The target is an ATP-binding protein from Pseudomonadota.

Target sequence: MIKNSLLAFLLIPGVALADAHGGAAVGTFDIDGQRVLVNAAQMTLYTFDKDDGATSSCYDGCAGSWPPVLAEAGAALPEGFALTERRDGTRQVTYNGQPLYLWAGDSAPGEMTGDGVGGVWHVAKP

Starting nanobody, numbered sequentially along the chain: DVQLVESGGGLVQPGGSLRLSCAYSGSIDSIDDMDWYRQAPGKERELVAGILDFDGADADSTNYADSVKGRFTISRDSAKNTVYLQMNSLKPEDTAVYYCNALVRSRGKFNHYWGQGTQVTVSS

Predicted complex (target, then binder):
Amino acid sequence: MIKNSLLAFLLIPGVALADAHGGAAVGTFDIDGQRVLVNAAQMTLYTFDKDDGATSSCYDGCAGSWPPVLAEAGAALPEGFALTERRDGTRQVTYNGQPLYLWAGDSAPGEMTGDGVGGVWHVAKP
Amino acid sequence: DVQLVESGGGLVQPGGSLRLSCAYSGSIDSIDDMDWYRQAPGKERELVAGILDFDGADADSTNYADSVKGRFTISRDSAKNTVYLQMNSLKPEDTAVYYCNALVRSRGKFNHYWGQGTQVTVSS
Repeated sequence: MIKNSLLAFLLIPGVALADAHGGAAVGTFDIDGQRVLVNAAQMTLYTFDKDDGATSSCYDGCAGSWPPVLAEAGAALPEGFALTERRDGTRQVTYNGQPLYLWAGDSAPGEMTGDGVGGVWHVAKP
Repeated sequence: DVQLVESGGGLVQPGGSLRLSCAYSGSIDSIDDMDWYRQAPGKERELVAGILDFDGADADSTNYADSVKGRFTISRDSAKNTVYLQMNSLKPEDTAVYYCNALVRSRGKFNHYWGQGTQVTVSS
């Protein structure tokens, strides 16, 4: 059975994640047999032990090295994800109440080189 | 390219104090984290203390392993390019080789650099 939408859209399934139109700006992906949280580009996301619940403690130089995962108020987020407000009024994605970050030291999807940095940075897992 | 040199190790009695130093030098754009690790005989290397966001914060944010909280203090003297670990109330289980580690951004890449280590022995 041929679906017209399948023939009209020979898109990589991951493209829907990057567009955020009903796909998620964040989600999960399997890396090395582990389910981890990723952004639309499939870059690994991290949590920071110094955060206070959903309140981020990572600003300035910290946020330069560990950019917060930001989203617009209208963004579609999968179950378990939500938004928290940063001091500057931008909105940071959380998972189960923990703010999420990228690591500037990761250069490609599938890298998790931020895990364990400072003893306080951890790969985010569902 | 980047060098870390630990010093200040030695033999000390239980309950004593010791201050370790880590002098850093080389081609550094910025230091993201400066940490002390230790490795006891037969054990995995473990983080002891760290200064987070080393070059990016107005005031140091620090982290300590639970086993050393309240006894050890990490600090720095930026004029001397040196990080310290003040170790008070030392216990036999603090016996280990202590290593300085820096997470350094250089030419857009992040790399970990390690010193050669300094031995601390806590024994009566």

Every structure and outcome here is a model's prediction, and none is a laboratory measurement.

Problem: The starting binder is the first reference. What follows from mutating its Gly56 to Ser in CDR2 and Arg105 to Lys in CDR3? Gly56 has no lasting target contact, and Arg105 grazes target Ser65.

Solution: Predicted affinity is lower, so the reference stays. Neither new residue holds a contact, and losing so faint a touch explains little.

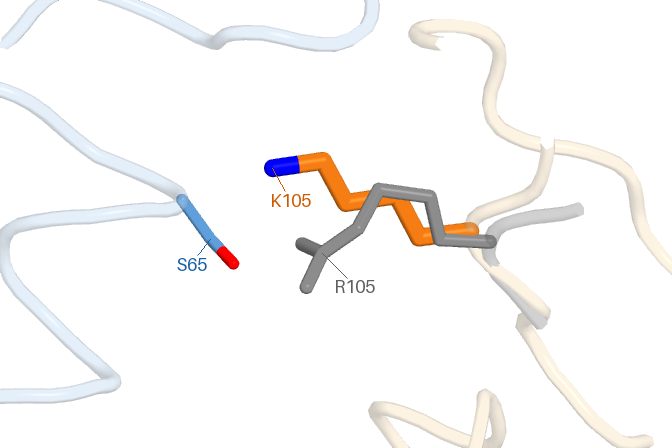
Arg105 to Lys near target Ser65, with the old side chain gray, the new one orange and the target's residues blue. Throughout, dashed lines are the polar contacts of just the one model drawn; a bond that most other predictions lack is treated as absent in the text.

Problem: In CDR2, Leu52 rests against target Phe48, Lys50, Gly118 and Val120, while Ala57 has no steady partner. What do Leu52 to Val and Ala57 to Tyr do?

Solution: The modelled interaction gets much weaker, and the pair is dropped. The binder cannot be placed reliably, leaving the cause unclear.

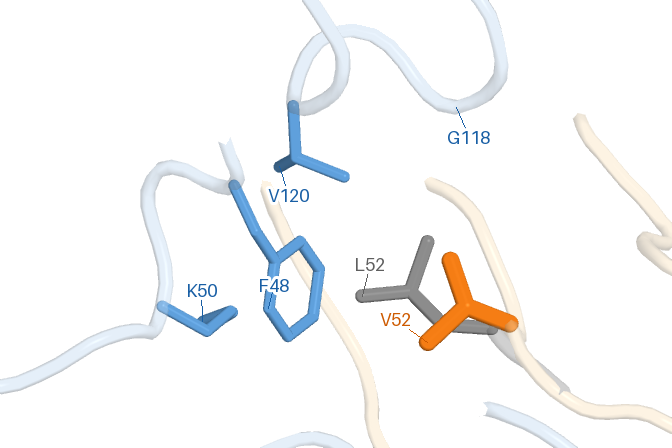
Leu52 to Val, overlaid on the earlier pose, with target Phe48, Lys50, Gly118 and Val120.

Problem: Asp32 in CDR1 hydrogen-bonds to target Ser65, and Leu103 in CDR3 lies against target Trp103 and Val117. How do Asp32 to Ser and Leu103 to Ile fare?

Solution: They are computed to be strongly unfavorable and are discarded. No dependable pose emerges, and either mutation could be responsible.

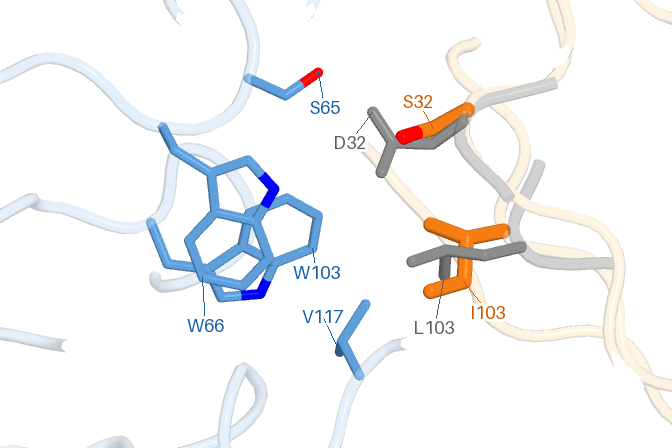
Asp32 to Ser and Leu103 to Ile, with target Ser65, Trp66, Trp103 and Val117.

Problem: What about Asp32 to Val alone, at the residue that bonds to target Ser65?

Solution: Predicted affinity is higher, and this becomes the reference. Val32 gives up the hydrogen bond and meets target Trp103. A nonpolar side chain probably suits that aromatic surface better than a carboxylate, which is costly to strip of water.

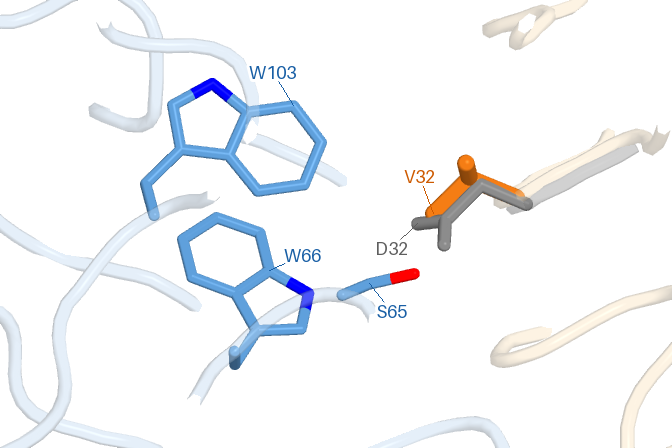
Asp32 to Val, with target Ser65, Trp66 and Trp103.

Problem: Asp33 in CDR1 skims target Val117 and Gly118, and Leu52 sits against target Lys50, Gly118 and Val120. What comes of Asp33 to Lys with Leu52 to Val?

Solution: The predicted effect is strongly negative, with no trustworthy pose, and the reference stands. The charge reversal cannot be separated from the shorter side chain at 52.

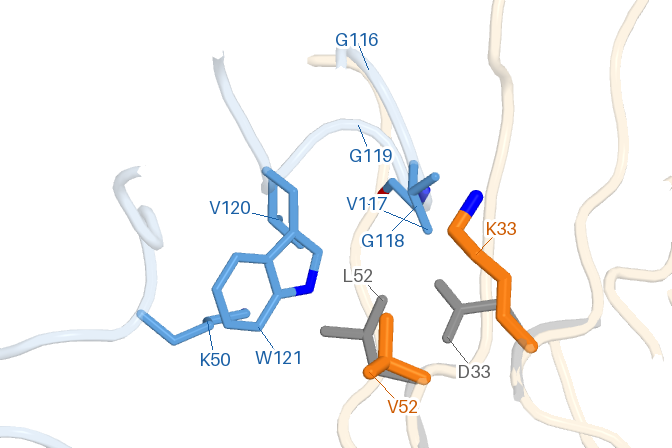
Leu52 to Val and Asp33 to Lys, overlaid on the earlier pose, with target Lys50, Val117, Gly118 and Val120.

Problem: This step combines Asp33 to Thr, beside target Val117 and Gly118, with Phe110 to Tyr in CDR3, where the ring covers target Trp103, Ala104 and Gly105. What happens?

Solution: The modelled interaction gets stronger, and both mutations carry forward. Tyr110 keeps the ring's partners, Thr33 brushes target Val117, and binder Asp53 leaves target Gly61. These contacts do not explain the gain.

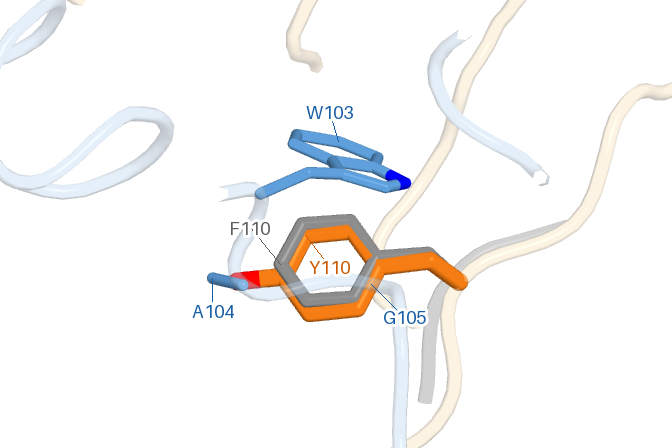
Phe110 to Tyr, with target Trp103, Ala104 and Gly105.

Problem: Asp35 in CDR1 just reaches target Gly118, and Leu103 contacts target Trp103 and Val117. What results from Asp35 to Glu and Leu103 to Arg?

Solution: Predicted affinity is lower, so neither is kept. Glu35 hydrogen-bonds to the backbone of target Gly118, but Arg103 retains only target Val117. Lost nonpolar contact with the tryptophan may outweigh the new bond.

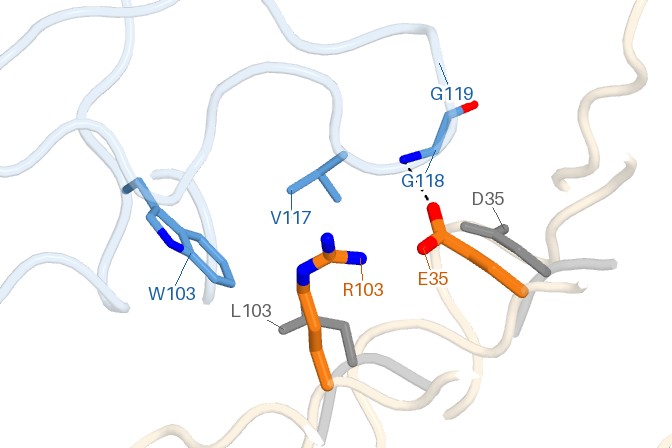
Leu103 to Arg and Asp35 to Glu, with target Trp103, Val117 and Gly118.

Problem: Asp35 borders target Gly118, and Tyr110 covers target Trp103, Ala104 and Gly105. How does the binder respond to Asp35 to Tyr and Tyr110 to Trp?

Solution: The modelled interaction gets far weaker, and the reference holds. The pose is uncertain, though either larger side chain might crowd the interface.

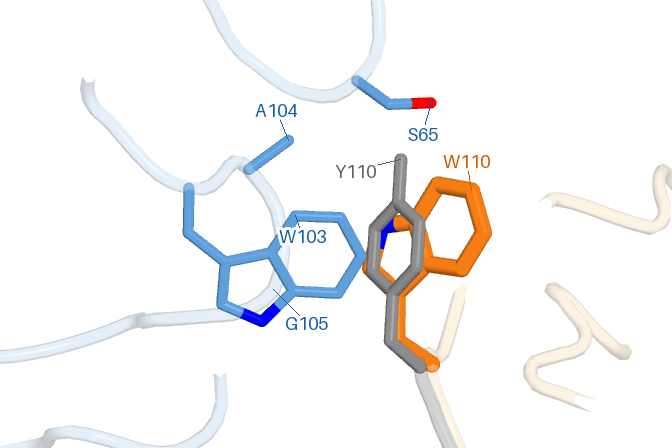
Tyr110 to Trp, overlaid on the earlier pose, with target Ser65, Trp103, Ala104 and Gly105.

Problem: Asp29 in CDR1 has no regular contact with the target. What does Asp29 to Ser do?

Solution: It is computed to be strongly unfavorable and is set aside. Ser29 finds no partner either, but binder Val32 loses target Trp103 while binder Tyr110 gains a hydrogen bond to target Ser65. Asp29 may act indirectly by shaping CDR1.

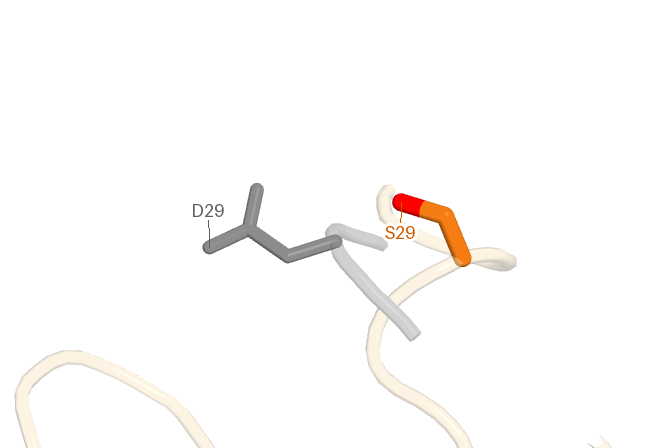
Asp29 to Ser, with the old binder overlaid on the new pose and no target residue close enough to draw.

Problem: Thr33 lightly touches target Val117, as Gly56 does target Gly61. What is the effect of Thr33 to Asn and Gly56 to Asn?

Solution: Predicted affinity is essentially unchanged, and the reference remains. Asn33 settles against target Val117 and Asn56 grazes target Asp60, suggesting that both sites tolerate a modest polar group.

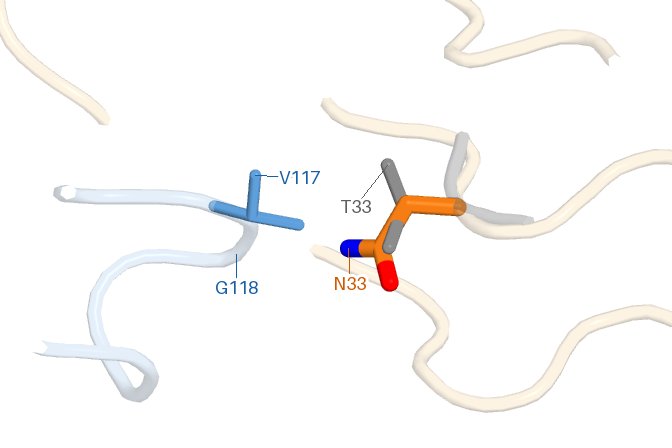
Thr33 to Asn, with target Val117 and Gly118.

Problem: Asp53 in CDR2 rests on target Cys62 and hydrogen-bonds to its backbone, while Tyr110 covers target Trp103, Ala104 and Gly105. What follows from Asp53 to Glu and Tyr110 to Phe?

Solution: The predicted effect is negative, so both are dropped. Glu53 contacts and bonds to the backbone of target Gly61 and Cys62, and Phe110 keeps the ring's partners. The added contacts do not account for the loss.

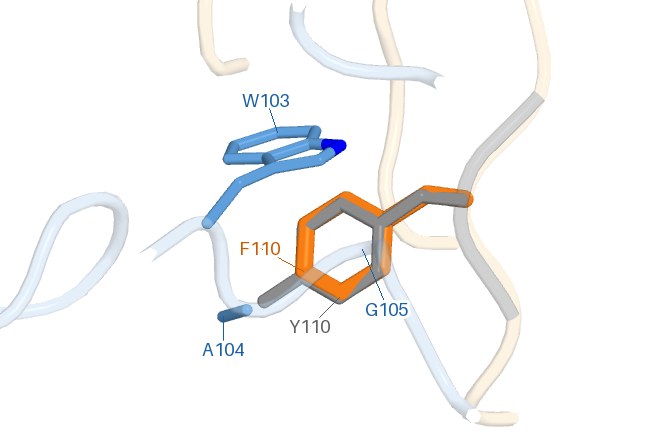
Tyr110 to Phe, with target Trp103, Ala104 and Gly105.

Problem: Gly56 skims target Gly61, and Tyr110 spans target Trp103 through Gly105. How do Gly56 to Asn and Tyr110 to Asn fare?

Solution: Predicted affinity is much lower, no reliable pose appears, and the reference stays. Since Asn56 seemed tolerated earlier, removing the ring is the likelier cause.

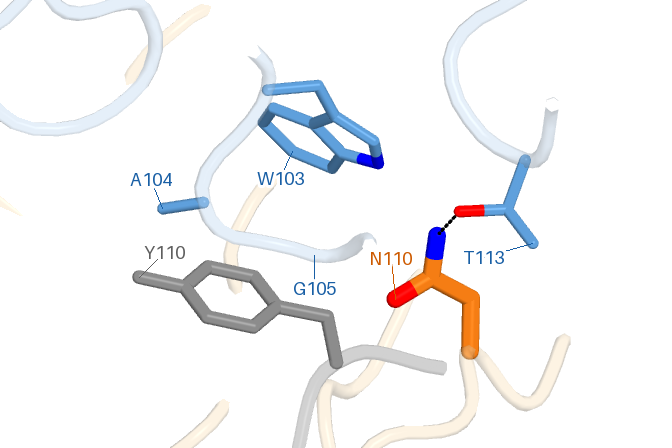
Tyr110 to Asn, with target Trp103, Ala104, Gly105 and Thr113.

Problem: Met34 in CDR1 has no stable target contact, and Leu52 meets target Lys50, Gly118 and Val120. What do Met34 to Val and Leu52 to Val do?

Solution: The modelled interaction gets much stronger, making this the reference. Val34 stays off the target and Val52 keeps the same partners. Binder Val32 reaches target Trp66, and binder Asp55 and Ala57 form backbone-to-backbone hydrogen bonds with target Gly61 and Tyr59, respectively. Binder Leu47 leaves target Gly118, and Asp53 loses its bond to target Cys62.

The smaller side chains may let the loops reseat. Val52 also appeared in two losing pairs, so its value may depend on the accompanying mutations.

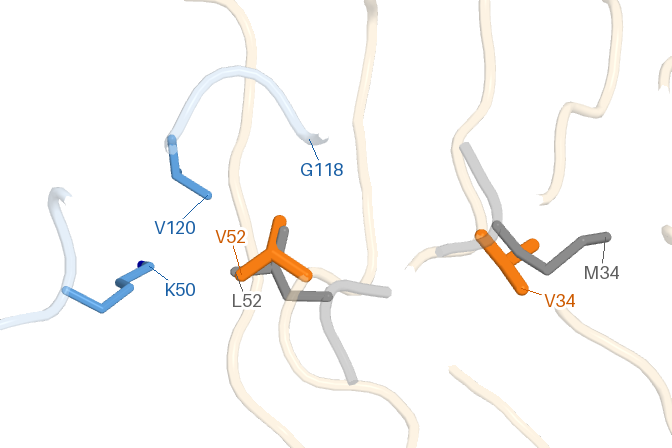
Leu52 to Val and Met34 to Val, with target Lys50, Gly118 and Val120.

Problem: Val52 contacts target Lys50, Gly118 and Val120. Tyr110 now hydrogen-bonds to and rests on target Ser65, besides covering target Trp103 through Gly105. What comes of Val52 to Leu and Tyr110 to Phe?

Solution: The pair is computed to be highly unfavorable and is rejected. Leu52 touches target Phe48 and Val120, Phe110 loses target Ser65, and the backbone bonds of binder Asp55 and Ala57 vanish. Both the added bulk and the missing hydroxyl could contribute.

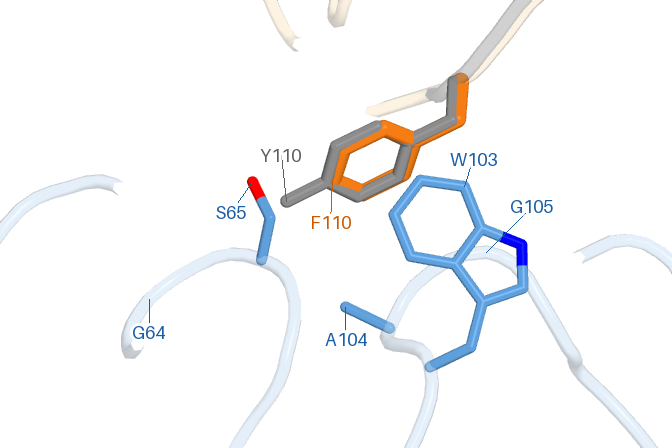
Tyr110 to Phe, with target Ser65, Trp103, Ala104 and Gly105.

Problem: Asp55 in CDR2 pairs its backbone with target Gly61, and Leu103 contacts target Trp103 and Val117. What happens with Asp55 to Thr and Leu103 to Asp?

Solution: Predicted affinity is far lower, and the reference stands. The binder shifts, Thr55 meets target Gly61 without the bond, and Asp103 keeps only target Val117. Binder Val32 loses target Trp66, and Ala57 loses target Tyr59. As with arginine, a charge at binder position 103 seems ill suited to this nonpolar patch.

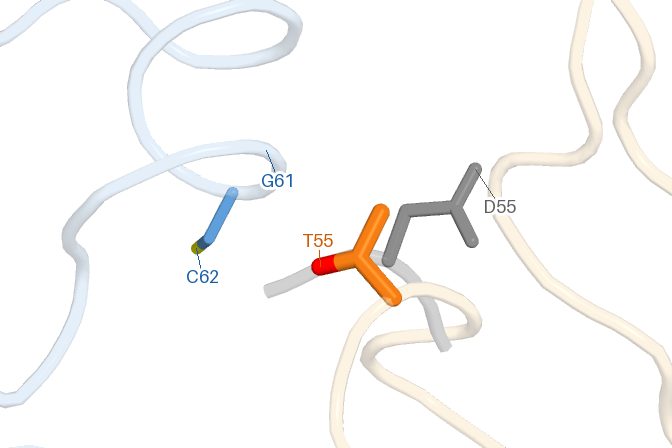
Asp55 to Thr, with target Gly61 and Cys62.

Problem: Thr33 brushes target Val117 and Gly118, and Val52 meets target Lys50, Gly118 and Val120. What results from Thr33 to Ser and Val52 to Leu?

Solution: The predicted effect is strongly negative, so neither stays. Ser33 grazes target Val117 and Leu52 keeps valine's partners. Binder Asp53 regains its bond to target Cys62, but Val32 loses target Trp66, and the Asp55 and Ala57 backbone bonds disappear again. Both leucine reversions lose these bonds, suggesting that valine helps seat CDR2, although neither isolates it.

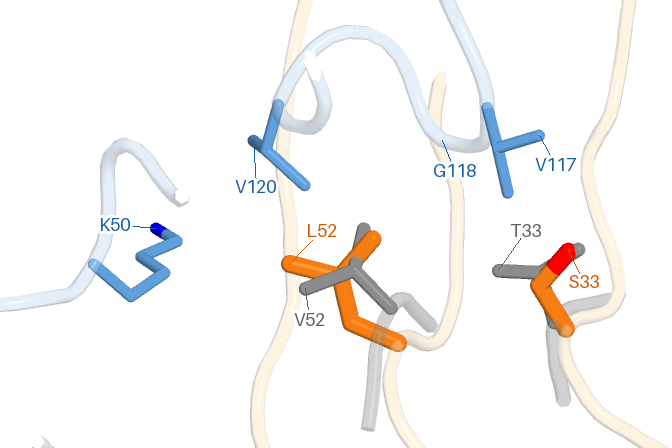
Val52 to Leu and Thr33 to Ser, with target Lys50, Val117, Gly118 and Val120.

Problem: Tyr110 engages target Ser65, Trp103, Ala104 and Gly105. What does Tyr110 to Ala do alone?

Solution: The modelled interaction gets much weaker, and the tyrosine stays. Ala110 reaches only target Trp103, and the pose moves. Binder Ser30 picks up target Gly61 and Ser65, binder Ser61 replaces Val52 against target Lys50, and the CDR2 backbone bonds break. The tyrosine apparently anchors the binder's orientation.

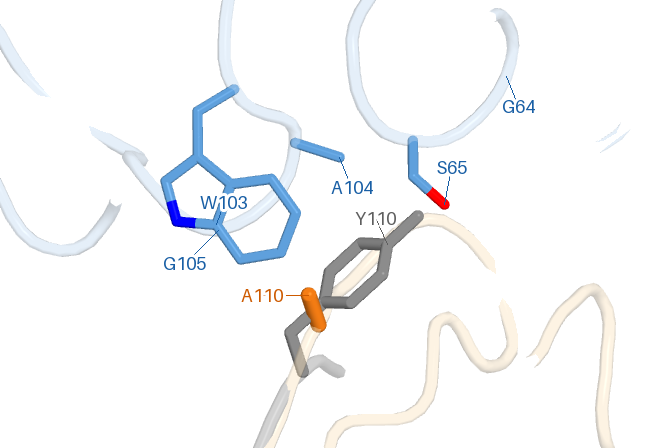
Tyr110 to Ala, with target Ser65, Trp103, Ala104 and Gly105.

Problem: Asp53 rests on target Cys62, and Tyr110 bridges target Ser65 and Trp103 through Gly105. How do Asp53 to Lys and Tyr110 to Leu fare?

Solution: They are computed to be very unfavorable, and the reference holds. Without a credible pose, the charge reversal and the lost ring both remain suspects.

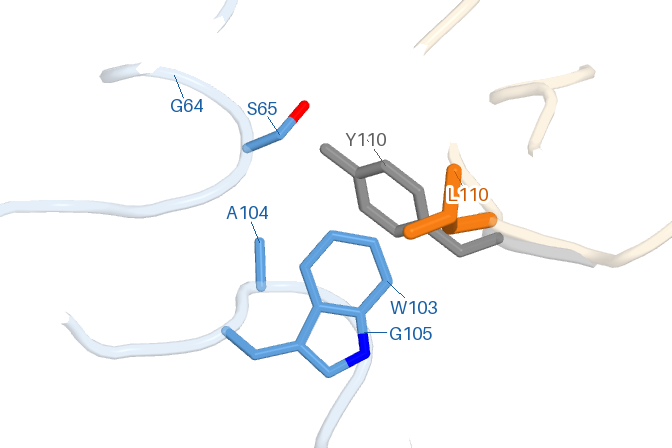
Tyr110 to Leu, overlaid on the earlier pose, with target Ser65, Trp103, Ala104 and Gly105.

The best design overall carries Asp32 to Val, Asp33 to Thr, Met34 to Val, Leu52 to Val and Phe110 to Tyr. Its interface is confidently modelled, and its predicted affinity is far higher than the starting binder's.

Final sequence: DVQLVESGGGLVQPGGSLRLSCAYSGSIDSIVTVDWYRQAPGKERELVAGIVDFDGADADSTNYADSVKGRFTISRDSAKNTVYLQMNSLKPEDTAVYYCNALVRSRGKYNHYWGQGTQVTVSS

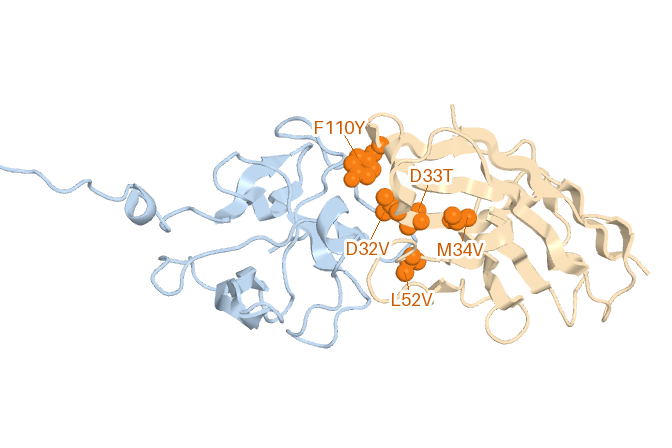
The final complex, with the target pale blue, the binder pale orange and side chains that differ from the start as orange spheres.

The predictions favor nonpolar cover around target Trp103: binder Val32, which also reaches target Trp66, and binder Leu103, which also meets target Val117. At binder position 110 they favor tyrosine, its ring over target Trp103 through Gly105 and its hydroxyl available to target Ser65.

In CDR2 they favor a compact Val52, together with Val34 in CDR1, against target Lys50, Gly118 and Val120. Binder Asp53 rests on target Cys62, while Asp55 and Ala57 pair their backbones with target Gly61 and Tyr59. The binder's framework, never mutated here, adds hydrogen bonds from Thr62 to target Lys50 and from Asn63 to target Gly118.

The predictions argue against replacing binder Tyr110 or swapping Asp29 for serine, even though Asp29 lies off the interface. On the less certain evidence of paired mutations, they also disfavor a charge at binder position 103, longer side chains at 35 and 53, and a return to leucine at 52 once Val34 is present.